Interviewer: The target is a MoaD/ThiS family protein from a Planctomycetaceae bacterium: MLVVNLGSMSHITVEFFGIPRERAGTSCVQIEATTLGQVVEQLAGQFPEFANHCFDDNEISTHCLVAVNAIHFTRDLNWKLAPGDTVQFLSADVGG

The starting design is a 63-residue minibinder: SMSPEEVFSFVAAIVQIWRKSPKKRPFVRRLREELKALGQENAFIEGLLQYLKAENEAEEAAR

How does it sit?

Designer: Every structure and binding verdict here is computed, not measured. Two binder helices lie against the target's strands. On the first, A13, I14 and I17 cover a patch around target F17 and L90. On the second, F27, L31 and E34 gather around target F73. The loop between them meets target A70 and I71, while binder Q40 reaches the target's tail.

Interviewer: Binder E34 rests against target L65 and F73 and forms a salt bridge with R75. Would the E34R mutant bind better or worse than the start?

Designer: Far worse, in the prediction. The binder changes pose, and R34 has no stable partner. A positive charge facing target R75 is probably repelled.

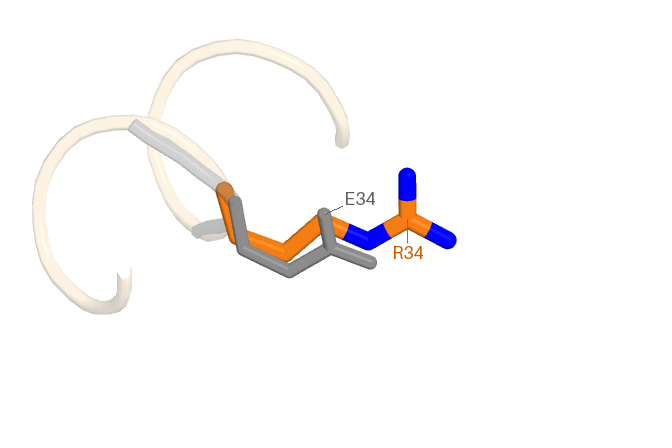
E34R with the old binder overlaid on the new pose, old side chain gray and new orange; target residues, blue in close-ups, are too distant to appear. Dashes in these pictures mark polar contacts in a single prediction; the description keeps to bonds found in a majority of the models.

Interviewer: Is binding gained or reduced with E34L, an uncharged replacement for that glutamate?

Designer: Reduced, as modelled. Again the pose shifts and the new residue has no lasting contact. Repulsion cannot explain this one, so the salt bridge may help position the starting design.

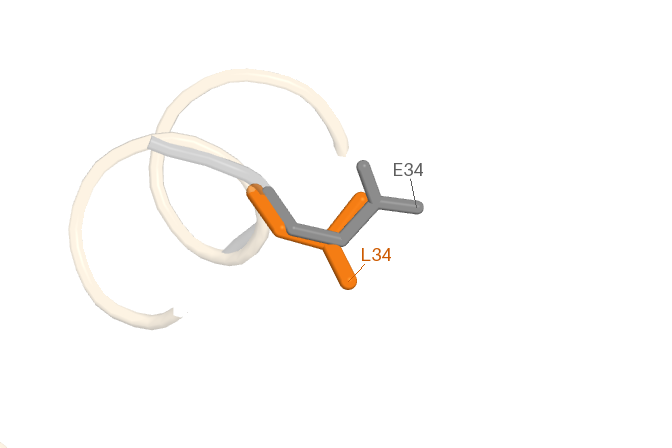
E34L with the old binder overlaid on the new pose and no target residue near enough to draw.

Interviewer: Binder S9 only grazes target G18 and I19. Can S9G be regarded as beneficial?

Designer: No, it is predicted to be inconsequential. Glycine loses that light touch, and binder F10 leaves target L90. The serine seems to contribute little.

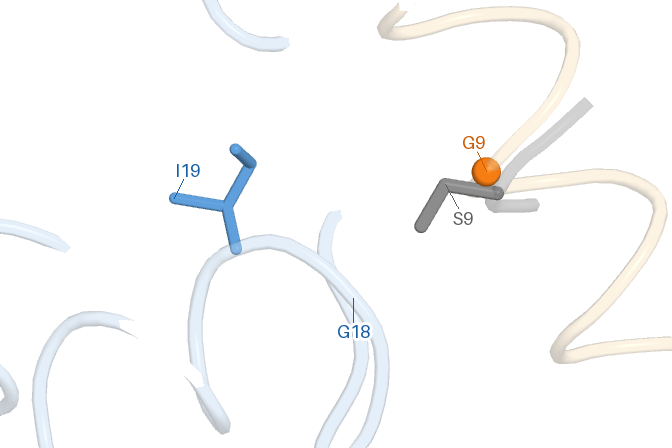
S9G beside target G18 and I19.

Interviewer: Binder L31 leans on target F73. Quick check on L31A: gain, loss, or wash?

Designer: A predicted loss. Alanine still reaches F73 but probably covers less of the ring. Binder M2, E6 and R30 also lose their packing against target D93, I19 and H72, respectively. The start remains the running best.

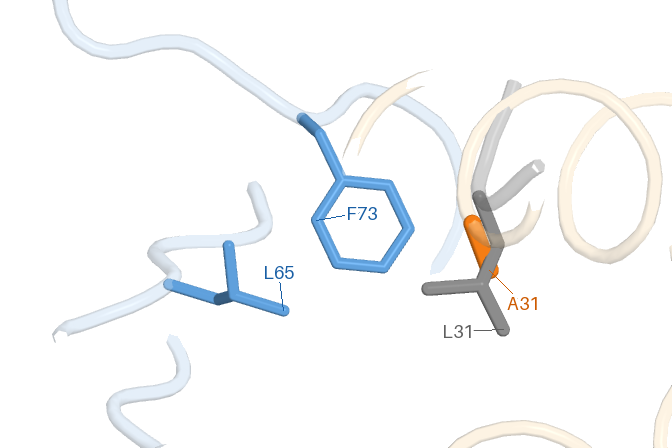
L31A with target L65 and F73.

Interviewer: Binder P26, in the second helix, has no regular contact with the target. Briefly: P26E and binding?

Designer: It improves predicted binding and becomes the running best. E26 now lies against target I71, although some contacts go, including binder R30's hydrogen bond to that residue's backbone. The new packing may help, as may removing a proline from a helix.

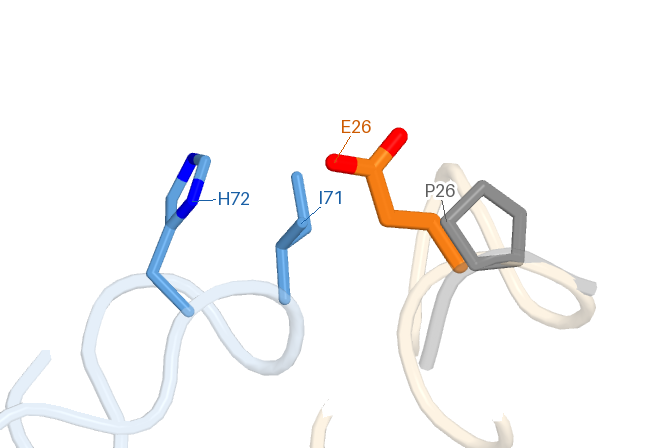
P26E with target I71 and H72.

Interviewer: In that design, binder S9 just brushes target G18. Will the target be bound less tightly after S9E?

Designer: No, about equally tightly, by prediction. Glutamate also only skims G18, which suggests a peripheral position. Binder F10 and L38 pick up target L65 and R75 without evident benefit, and serine stays.

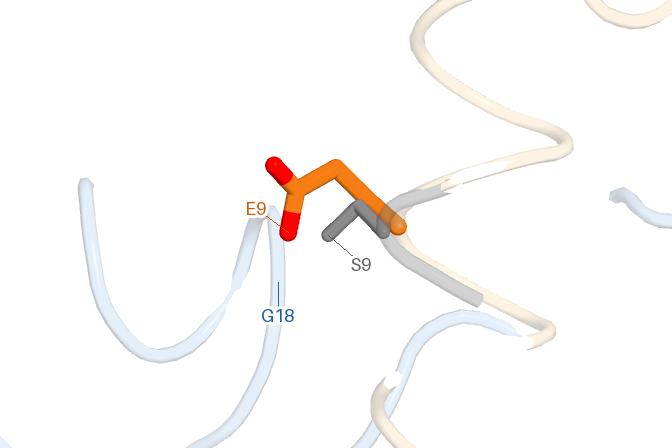
S9E beside target G18.

Interviewer: Binder E34 still touches target L65 and F73 and pairs with R75. Would E34Y bind better or worse than the running best?

Designer: It is expected to be far worse. The pose changes, leaving tyrosine without a consistent partner. Losing the charge pair while adding a bulky ring plausibly unsettles this patch.

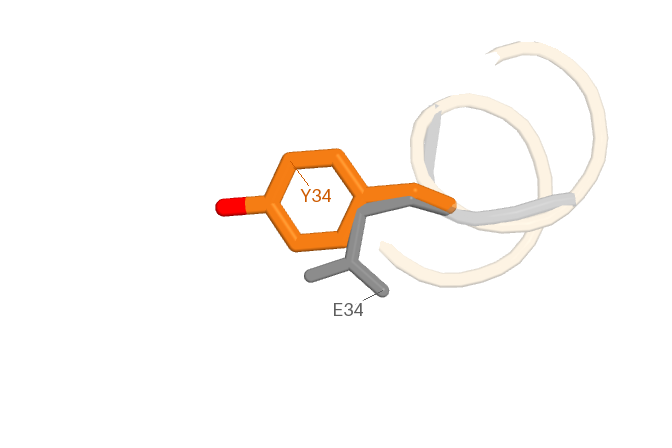
E34Y with the old binder overlaid on the new pose and no target residue within drawing range.

Interviewer: Binder Q40, in a loop, touches target V94 and hydrogen-bonds to the backbone of A92, V94 and G95. Is binding gained or reduced with Q40K?

Designer: Gained, in the prediction, so it joins P26E in the running best. Lysine keeps the bond to target A92, packs there, and forms a salt bridge with target D93. That charge pairing may outweigh the lost hydrogen bonds.

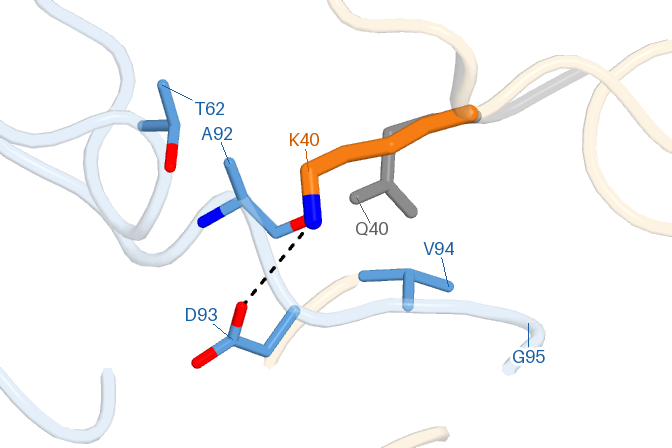
Q40K with target T62, A92, D93, V94 and G95.

Interviewer: Binder F10 now sits against target V94, while E34 touches target F73 and pairs with R75. Can F10W+E34Y be regarded as beneficial?

Designer: No, it is modelled as strongly detrimental. W10 keeps V94 and hydrogen-bonds to the backbone of target S91. Y34 meets target L65 and F73 and hydrogen-bonds to R75. Those reasonable-looking contacts don't explain so large a drop. I suspect the tyrosine, given its earlier result, but the tryptophan's share is unknown.

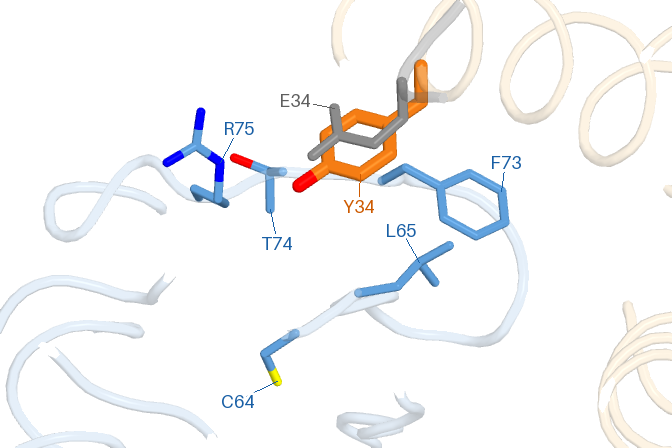
E34Y in the double mutant, with target C64, L65, F73, T74 and R75.

Interviewer: Binder F27 contacts target A70 and F73. F27L: gain, loss, or wash?

Designer: A computed wash, so phenylalanine stays. Leucine keeps both partners and adds target I71. A nonpolar side chain apparently serves here without being aromatic.

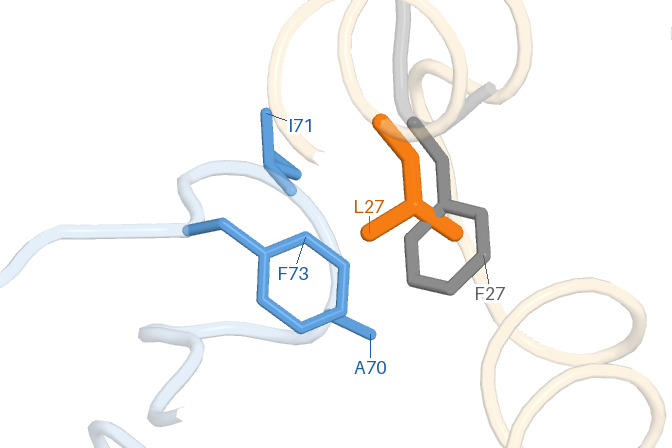
F27L with target A70, I71 and F73.

Interviewer: Binder R30 lies against target H72, and E34, a helical turn away, still engages target F73 and R75. Briefly: R30S+E34M and binding?

Designer: The pair improves predicted binding and is carried forward. S30 touches target F73 and hydrogen-bonds to its backbone, while M34 extends along target F73, T74 and R75. So the salt bridge is dispensable in this setting. Perhaps the small serine lets flexible methionine settle in, and removing arginine lessens positive charge near target R75. Neither replacement appears alone, so they share the credit.

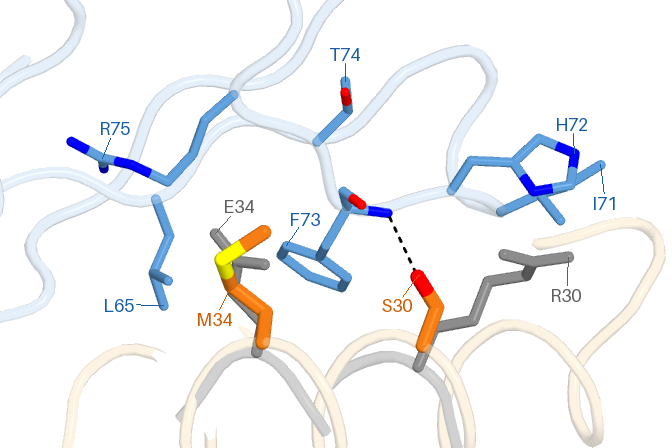
R30S+E34M with target L65 and I71 through R75.

Interviewer: Binder K40 now bonds to target A92's backbone and touches A92 and G96. Binder E46, in the third helix, has no persistent target contact. Will the target be bound less tightly after K40M+E46Q?

Designer: No, about as tightly, as modelled, and neither is kept. M40 rests on target V94 and G95, while Q46 stays unengaged. Lysine's salt bridge to target D93 is already absent from the running best, so there may be little to lose.

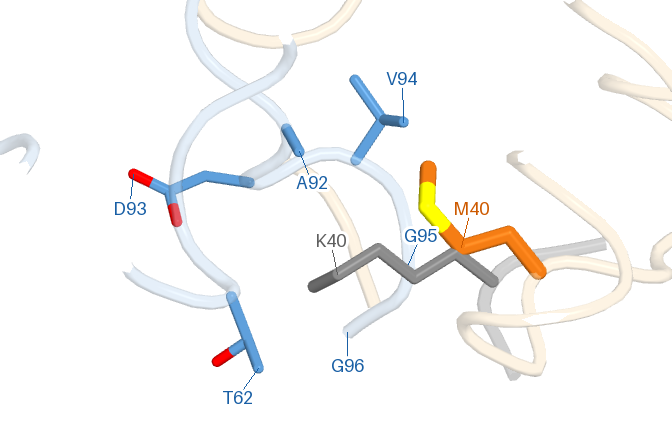
K40M in the double mutant, with target T62 and A92 through G96.

Interviewer: Binder K20, in the first helix, forms a salt bridge with target E15. Would K20G bind better or worse than the running best?

Designer: Neither; the prediction is about the same, and lysine stays. Glycine makes no stable contact, and binder F27 loses target I71. The bridge seems to add little, as often happens when water competes for charged groups.

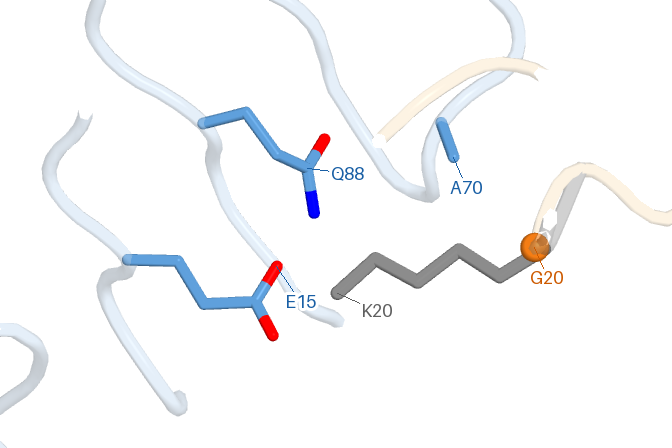
K20G with target E15, A70 and Q88.

Interviewer: Binder S9 still only grazes target G18. Can S9D be regarded as beneficial?

Designer: No, it is inconsequential in the prediction and isn't kept. Aspartate comes near the like charge of target E22 with no apparent cost, again suggesting a tolerant edge position.

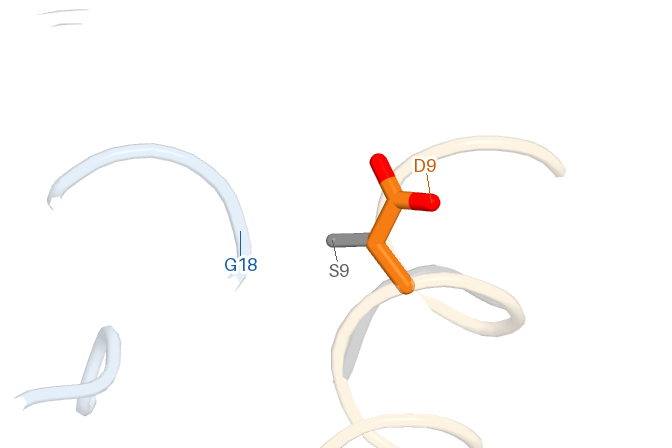
S9D beside target G18.

Interviewer: Back to binder K40, against target A92 and G96. K40M alone: gain, loss, or wash?

Designer: A predicted wash, so lysine remains. Methionine gives up the backbone bond and settles on target V94, while binder F10 trades V94 for target L65, L90 and A92. Nonpolar packing may offset the lost bond.

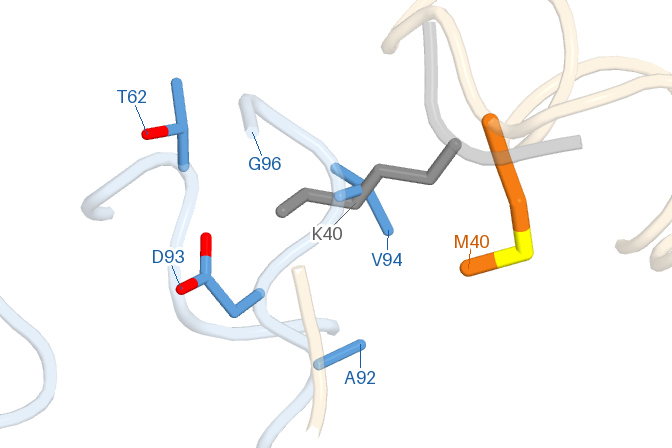
K40M with target T62, A92, D93, V94 and G96.

Interviewer: Binder F27 lies against target I71 and F73. Quick check on F27P: gain, loss, or wash?

Designer: A large predicted loss. The mutant cannot be placed reliably, so I can't describe its contacts. Since leucine is tolerated, the missing ring is an unlikely explanation. Proline lacks a backbone hydrogen-bond donor and probably distorts the second helix.

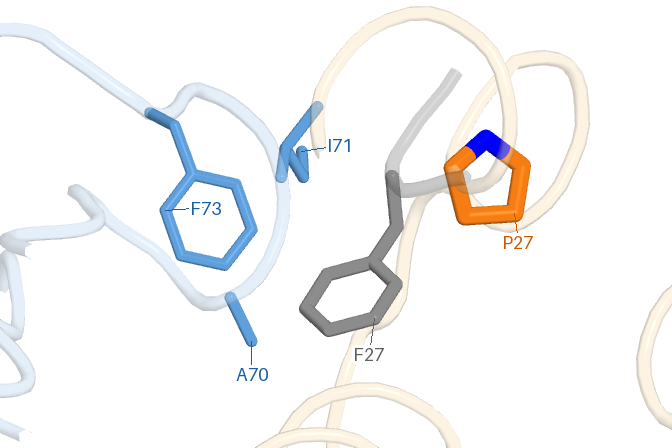
F27P overlaid on the earlier design's pose, with target A70, I71 and F73.

Interviewer: Which design comes out best overall?

Designer: The one carrying P26E+R30S+E34M+Q40K, which has a confidently modelled interface and is predicted to bind far better than the start: SMSPEEVFSFVAAIVQIWRKSPKKREFVRSLREMLKALGKENAFIEGLLQYLKAENEAEEAAR

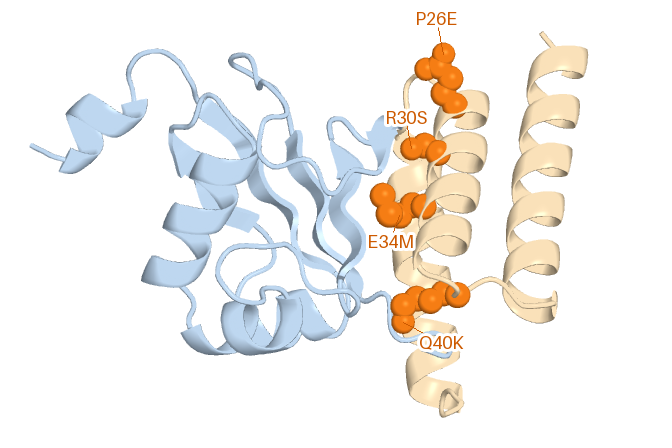
The final complex, target pale blue and binder pale orange, with the side chains changed by P26E+R30S+E34M+Q40K as orange spheres.

Interviewer: What does this target want from a binder?

Designer: The predictions favor nonpolar cover for its strands, with hydrogen bonds to its backbone. Binder A13, I14 and I17 cover the patch around target F17 and L90, though no mutant tests them. Around target I71 and F73, the favored binder residues are glutamate over proline at 26, phenylalanine or leucine at 27, leucine over alanine at 31, and a small, hydrogen-bonding serine at 30 together with methionine at 34. Facing the target's tail, lysine is favored over glutamine at binder position 40, and methionine does about as well in the final setting.

Binder position 9 and the salt bridge from K20 appear to matter little. The predictions argue against proline at 27, and against exchanging binder E34 for arginine, leucine or tyrosine, at least while binder R30 remains.